# Shaping a minibinder against a DinB-like domain

The surface this binder covers on its target, a DinB-like domain-containing protein, is built from helices rich in histidine, a pair of short strands and several loops, including the tail of the chain. The binder is a helical protein of 76 residues that meets this surface mainly with its fourth helix. Every structure and binding effect described here is computed, not measured.

Target sequence: MTIIDDREVIIGYYPRKLIPALHLEIDVDLSGKTSWLAEKYQNMVRATIRATQQLSDAQLQARLPWREHWTLRDLIIHILSFPELAWRSHTHGSMSTDDMRASDERLKDVVAADAIIEYGEDVRDTIIRFLQSEDTVAFDRVVPAHYGGEVTVLELLNIILSHSTHHLKQAYWFMENELGMRLQNPATEADLEGIATPEALF

Starting binder sequence: RLEEVIEEFKKMGFDNPEDLIEFFKEIFKDFPIEELEEVYKELKEVFKEHIDDPESEDIFEELLFSAFVFLLLENQ

The predicted pose of the binder on its target:
């Protein structure tokens, strides 16, 4: 029944492609979420890249006062690698603490600003391509996450967007307050609007 | 109430991150969204006081943050 043209389209048994009006409405809802995420991921990752462009390799080795075993390099890699881990989960099947450790090992030699920027550009392109793919099977795959919850890959990407945005705000604070820098073209309030982050920075 | 949560959290020990995250999720599900950040901050401070191994601190902070954000988003 329907619908579509004069209410309902009665098609016998049909594949998903044969009910386009019903699928289009579902796709529009999903496309709205994925379009928003793609926009915000692009804003966040590009802002992280612009921040890294301001930094010397020596400044990247400065230690964080709230997490003294980390350098600013470690924080920036953390911003970029978690989106990659969330994306990997659609084929890997999880985002576990072991996956986080494997990521740290893979990235251990990504230390200089230029290498970090190149990695960040790769992450940006990968995430945007995935979010624009219309691969609803991948988006809806339920995976165990590092915090013990089970979430869809799309929900995981949304959680991780908040995580990386929070850490970008911490990186900005460190650059201004500990390195004495003037931020050039930081992410604006509009760029980050709607992304849930804690009010407390640390 | 929050003090009771803090005392129970301290009793758990800090040897297994998954047990801590399950505790965190149980405690948080009845709190209004406005209080979730304060509970998160208090648990983070207790956790940092009891963990002195850097790798364990990193793992627990990431788990706690992600659980907090998940609950925040679930209440939208």

Each mutant is built from the best design so far and compared with it.

## Along the fourth helix

What happens with E55->Q, at a binder glutamate that forms a salt bridge with the target's R101?

The mutation is expected to reduce affinity. Q55 finds no lasting partner on the target. Glutamine is about the size of glutamate but uncharged, so the likely cost is the lost attraction to arginine. The starting design stays.

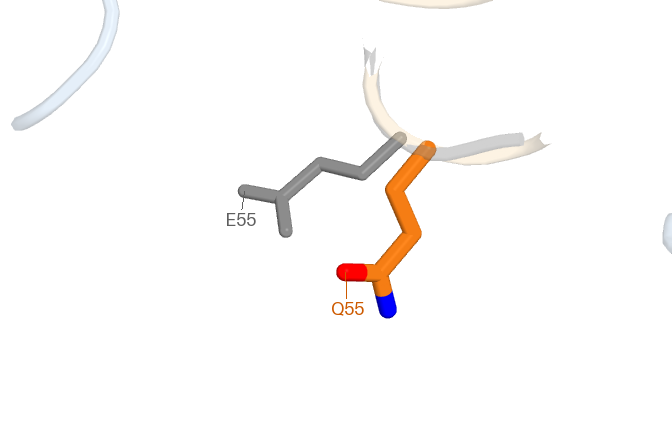
Close-up of E55->Q with the old side chain in gray and the new one in orange; target residues are blue in these views, but none is near enough to appear here. Throughout, dashed lines are the polar contacts of just the one model drawn; only those that persist from model to model count as bonds in the text.

The binder's S66 hydrogen-bonds to the target's H146 and rests against H146 and Y147. How does S66->V fare?

This mutant is predicted to bind better and becomes the best design so far. V66 lies against the target's Y147 and I159, whose ring and aliphatic chain probably suit a small hydrophobic residue more than a hydroxyl. The binder also repositions, and its first helix reaches the target's I4, D5 and I11, while its E62 loses a salt bridge to R67. The gain may therefore not be wholly local.

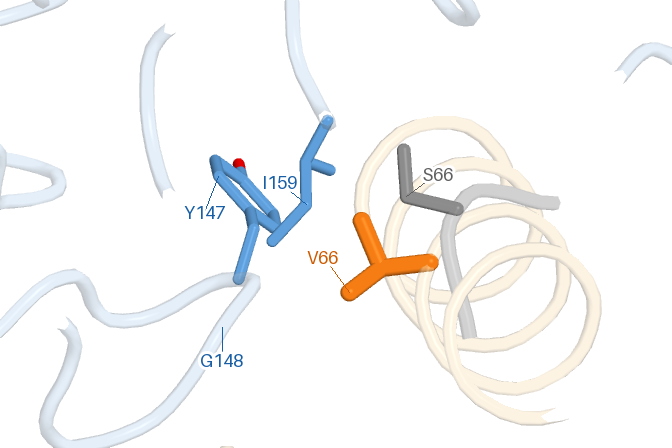
S66->V beside the target's Y147, G148 and I159.

What about E18->D together with D58->N? The binder's E18 only grazes the target's I19 and G149, while D58 lies against R67 and H69, with a salt bridge to the former and a hydrogen bond to the latter.

The predicted effect is strongly negative, and the pair is dropped. No reliable binding position emerges, so there are no new contacts to read. D58 had more contact to lose, but the mutations cannot be judged separately.

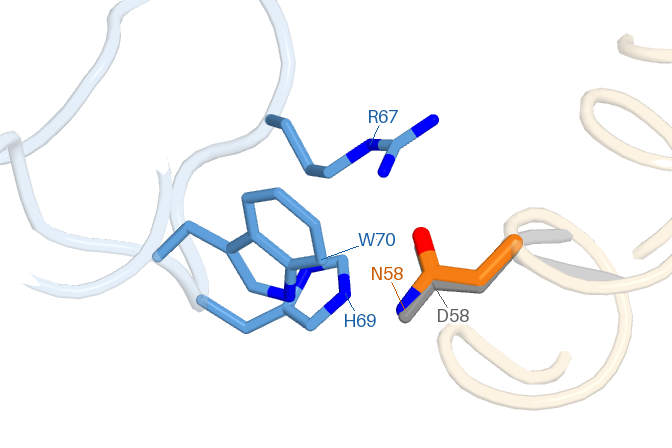
D58->N overlaid on the earlier design's pose, with the target's R67, H69 and W70.

What does F70->L do, where the binder's phenylalanine touches the target's I26 and I159?

It is predicted to weaken binding, so F70 stays. Leucine reaches the same isoleucines, but the binder moves and its first helix loses contact with the target's I4, D5 and I11. The larger, flat ring may help hold the binder at a favorable angle.

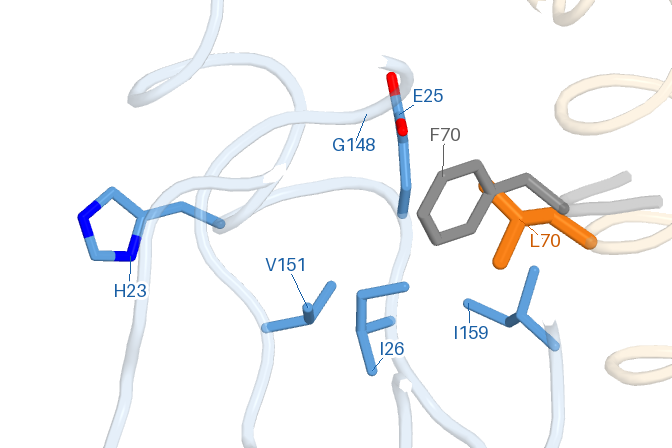
F70->L among the target's H23, E25, I26, G148, V151 and I159.

The binder's E74 just brushes the target's L22. What follows from E74->Y?

A large loss of affinity is expected, and the mutant is set aside. The complex can no longer be modelled with confidence. So light an original contact does not explain this, though a bulky ring may be hard to accommodate here.

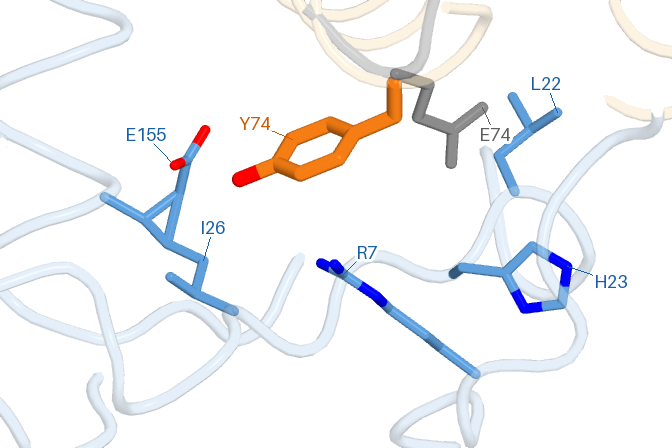
E74->Y with the target's R7, L22, H23, I26 and E155.

## The flanks of the interface

How do D30->S and L73->R work together? The binder's D30, in the second helix, hydrogen-bonds through its backbone to the target's R7 and also bonds to the backbone of I10. L73 makes only glancing contact with N158 and A196.

Predicted binding is essentially unchanged, and the pair is not kept. S30 lets go of the target, while R73 forms a salt bridge with the target's E155 and hydrogen bonds with N158 and S162. Gains and losses may cancel, or neither may matter much, since exposed polar contacts compete with water.

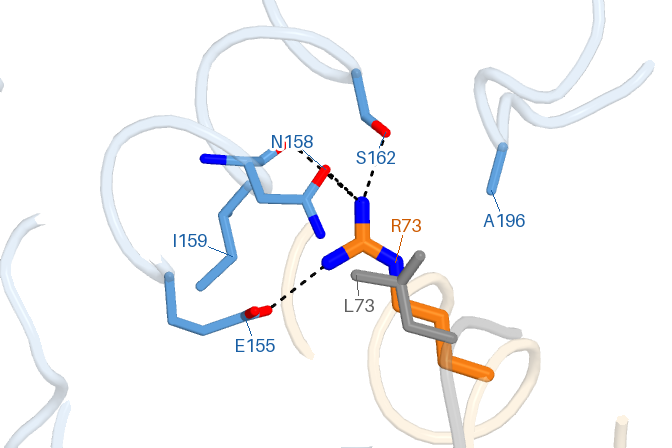
L73->R near the target's E155, N158, I159, S162 and A196.

The binder's V5, in the first helix, touches the target's V9 and I11, and its loop residue F31 rests on I3, I4 and R7. What is the effect of V5->I with F31->R?

Together they are predicted to diminish binding sharply, and both are discarded. Neither new residue keeps hold of the target. The binder moves, and its L2 and F23 lose their contacts too. An arginine beside isoleucines and another arginine is a plausible mismatch, but V5->I could share the blame.

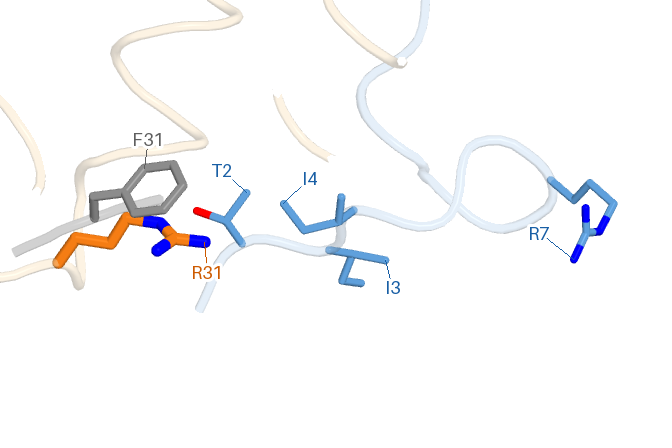
F31->R with the target's T2, I3, I4 and R7.

## The middle of the site

What comes of F65->A, given that the binder's ring sits against the target's S162, H163, H166 and P198?

The mutant is predicted to bind far worse and is not carried forward. It has no dependable placement on the target. A methyl group presumably cannot fill the space between the target's helix and tail that the phenyl ring occupies.

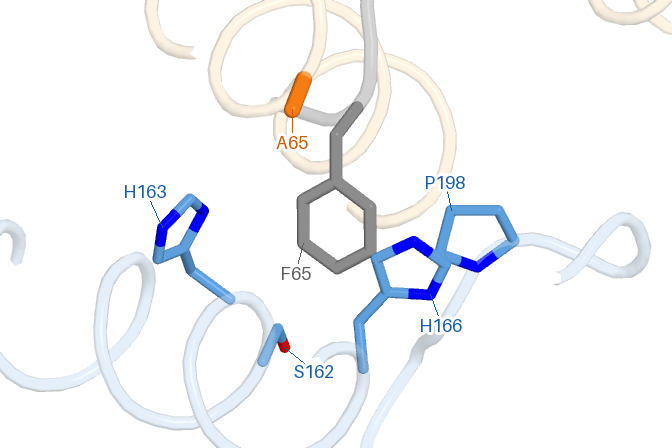
F65->A with the target's S162, H163, H166 and P198.

And F65->H, which puts a different ring among those same target residues?

Here the predicted effect is strongly negative, so F65 remains. H65 touches the target's H163, H166, H167 and P198 but no longer S162, and other contacts rearrange. Histidine is smaller and more polar than phenylalanine, which suggests that the site favors a nonpolar ring of the right size.

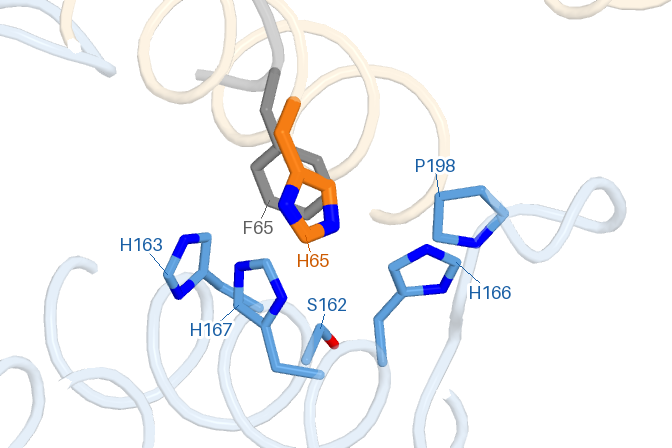
F65->H with the target's S162, H163, H166, H167 and P198.

What if the binder takes both E55->W and D58->Y, where E55 pairs with the target's R101 and D58 bonds to R67 and H69?

Affinity is expected to fall steeply, and neither mutation is kept. W55 leans on R101 without a salt bridge. Y58 instead contacts the target's W70, H78 and M100, hydrogen-bonding to H78, and the displaced binder loses contacts from its first helix. Lost charge pairing and added bulk could both contribute.

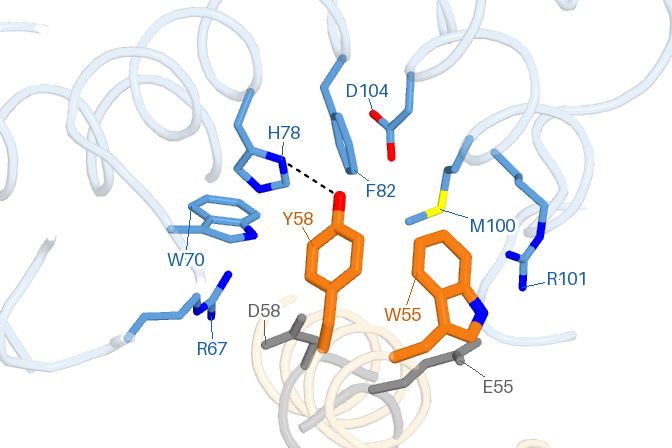
D58->Y and E55->W with the target's R67, W70, H78, F82, M100, R101 and D104.

The binder's F23 touches the target's Y14, and its E62 lies against Y147 and hydrogen-bonds to H163. How does F23->Y with E62->F turn out?

The pair is predicted to weaken binding greatly and is left behind. No trustworthy bound arrangement is found. Phenylalanine cannot replace the glutamate's hydrogen bond, which is one possible cause, but the added hydroxyl at position 23 is not tested alone.

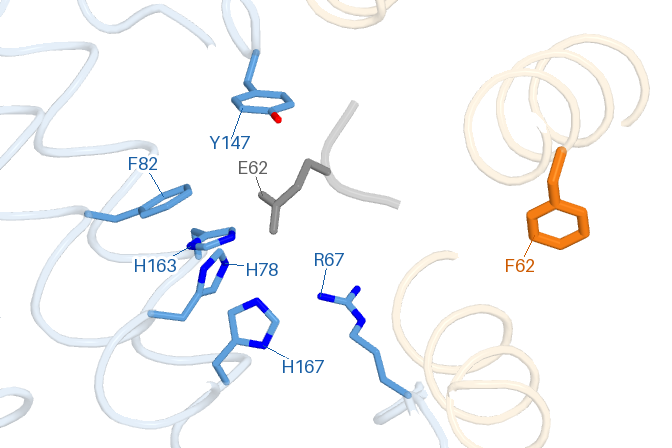
E62->F overlaid on the earlier design's pose, with the target's R67, H78, F82, Y147, H163 and H167.

## Around the target's loops and tail

What does I59->M change, at a binder position with no persistent target contact?

It is predicted to boost binding, giving a new best design so far. M59 reaches the target's H146, and the binder settles differently, so that its E62 regains the salt bridge to R67 and adds a hydrogen bond to H167. The longer, unbranched side chain may help as much through this reseating as through its own contact.

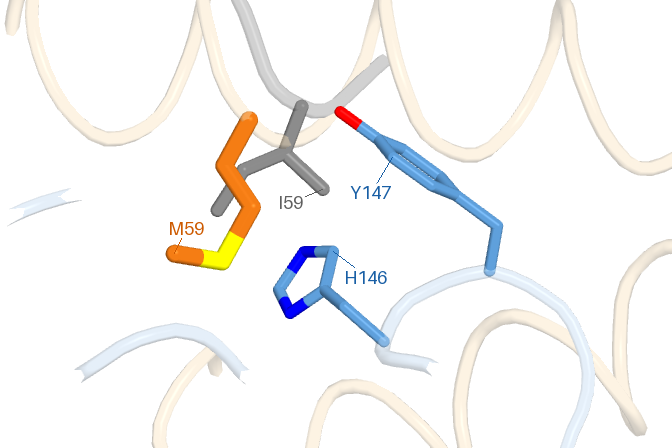
I59->M beside the target's H146 and Y147.

On the target's tail, the binder's F68 touches P198 and its L72 touches A196. What do F68->W and L72->V do in combination?

They are expected to enhance affinity, and both are carried forward. W68 spans the target's A196, T197 and P198, while V72 only skims A196. The broad indole plausibly covers more of the tail as the smaller valine makes room, though neither mutation is tested alone. Elsewhere, the binder's F70 gains contact with G148 and V151, and M59 leaves H146.

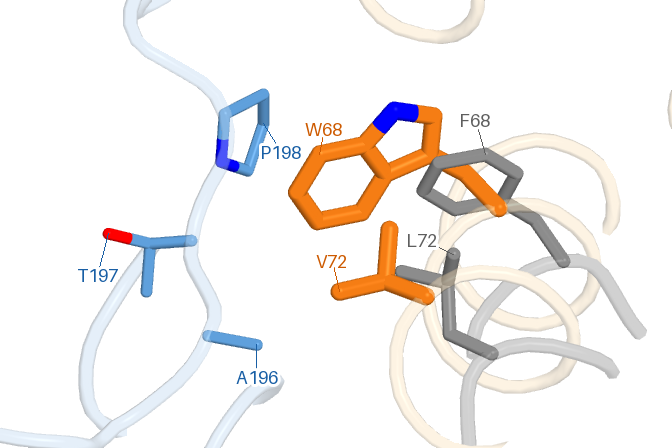
F68->W and L72->V along the target's A196, T197 and P198.

How does F65->Y fare in this design, where the binder's F65 still contacts the target's S162, H163, H166 and P198?

The tyrosine mutant is predicted to bind much worse and is dropped. Y65 keeps those neighbors and even hydrogen-bonds to the backbone of S162, so the contacts alone do not explain the result. Taken with alanine and histidine, it suggests a snug site that tolerates little change in size or polarity.

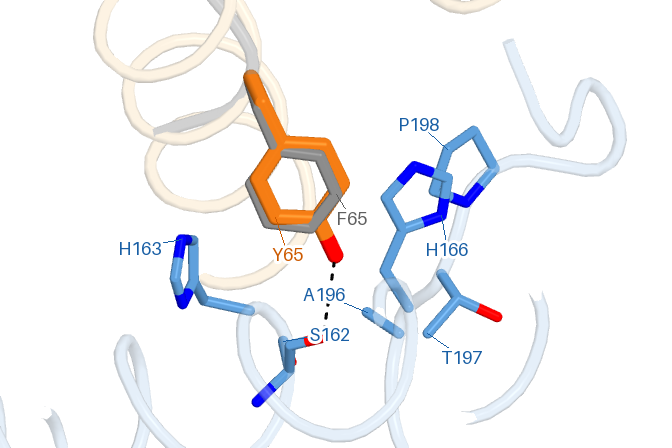
F65->Y with the target's S162, H163, H166, A196, T197 and P198.

The binder's I21 rests on the target's Y147, and D58 still has its salt bridge to R67 and hydrogen bond to H69. What is the result of I21->L with D58->T?

The predicted effect is positive, and this mutant becomes the best design so far. L21 touches both Y147 and G148, and the binder's nearby K25 gains a hydrogen bond to the G148 backbone. T58 gives up the salt bridge but keeps a hydrogen bond to H69 and lies against R67 and W70. Either mutation may be responsible, but position 58 evidently need not be charged in this setting.

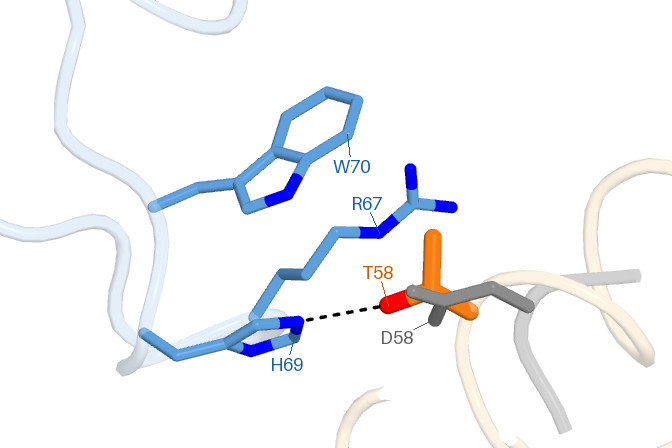
D58->T with the target's R67, H69 and W70.

## The histidine cluster and the third helix

The binder's E62 now forms a salt bridge with the target's R67 and hydrogen-bonds to H78, H163 and H167. What happens with E62->M?

This mutation is predicted to diminish binding severely, so the glutamate stays. M62 touches only the target's F82, and the binder moves, losing contacts with H146 and G148. A carboxylate can pair with arginine and accept hydrogen bonds from histidines, and a nonpolar chain probably leaves these groups unsatisfied. The same reasoning fits the earlier mutant containing F62.

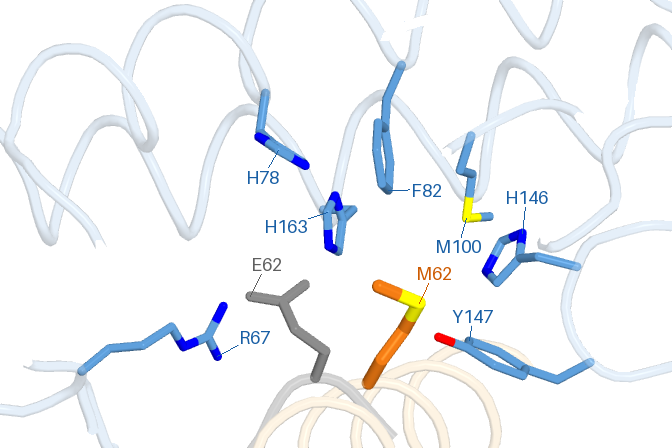
E62->M with the target's R67, H78, F82, M100, H146, Y147 and H163.

What about V46->F, at a position in the binder's third helix that makes no regular contact with the target?

It is expected to reduce affinity and is not kept. F46 does not engage the target either, yet the binder's placement changes and its K25 loses the hydrogen bond to the target's G148. The larger residue may act indirectly by disturbing how the binder's helices fit together.

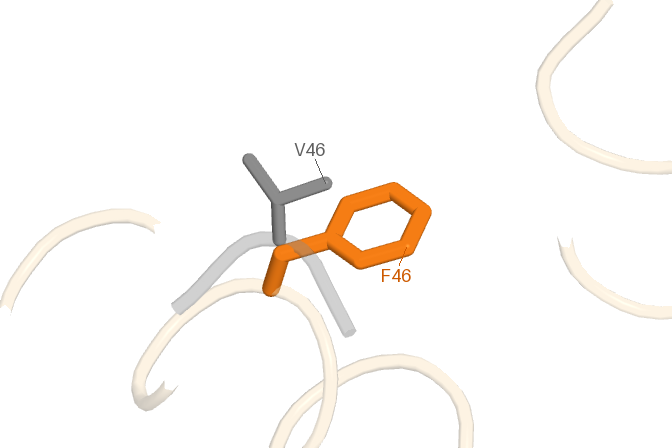
Close-up of V46->F, with no target residue near enough to be drawn.

## What the target asks of a binder

The best design overall carries I21->L, D58->T, I59->M, S66->V, F68->W and L72->V. It is predicted to bind far better than the starting design, and its interface is modelled with confidence.

Final binder sequence: RLEEVIEEFKKMGFDNPEDLLEFFKEIFKDFPIEELEEVYKELKEVFKEHIDDPESETMFEELLFVAWVFLVLENQ

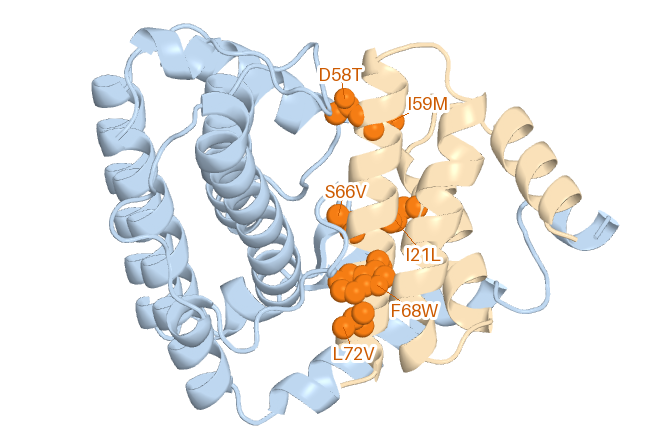
The whole final complex, with the target in pale blue, the binder in pale orange and the side chains that differ from the start as orange spheres.

The predictions favor a fourth helix with a polar anchor and a nonpolar anchor side by side. Binder position 62 is best as glutamate, facing the target's R67, H78, H163 and H167. Position 65 is best as phenylalanine, set against S162, H163, H166 and P198.

Around these, the models prefer hydrophobic side chains on the binder: valine at 66 against the target's Y147 and I159, methionine at 59, and phenylalanine over leucine at 70. Tryptophan at 68 along the target's tail is favored together with valine at 72. Likewise, leucine at 21 beside Y147 and G148 is favored together with a compact, hydrogen-bonding threonine at 58 beside H69.

The predictions argue against a nonpolar residue at 62, a smaller or more polar one at 65, removing the charge at 55, and aromatic bulk at 46 or 74. They also discourage trading away the binder's hydrophobic contacts with the start of the target chain, although those are absent from the final interface. An added hydrogen bond or salt bridge does not by itself raise predicted affinity, and the fit of the side chain appears to matter more.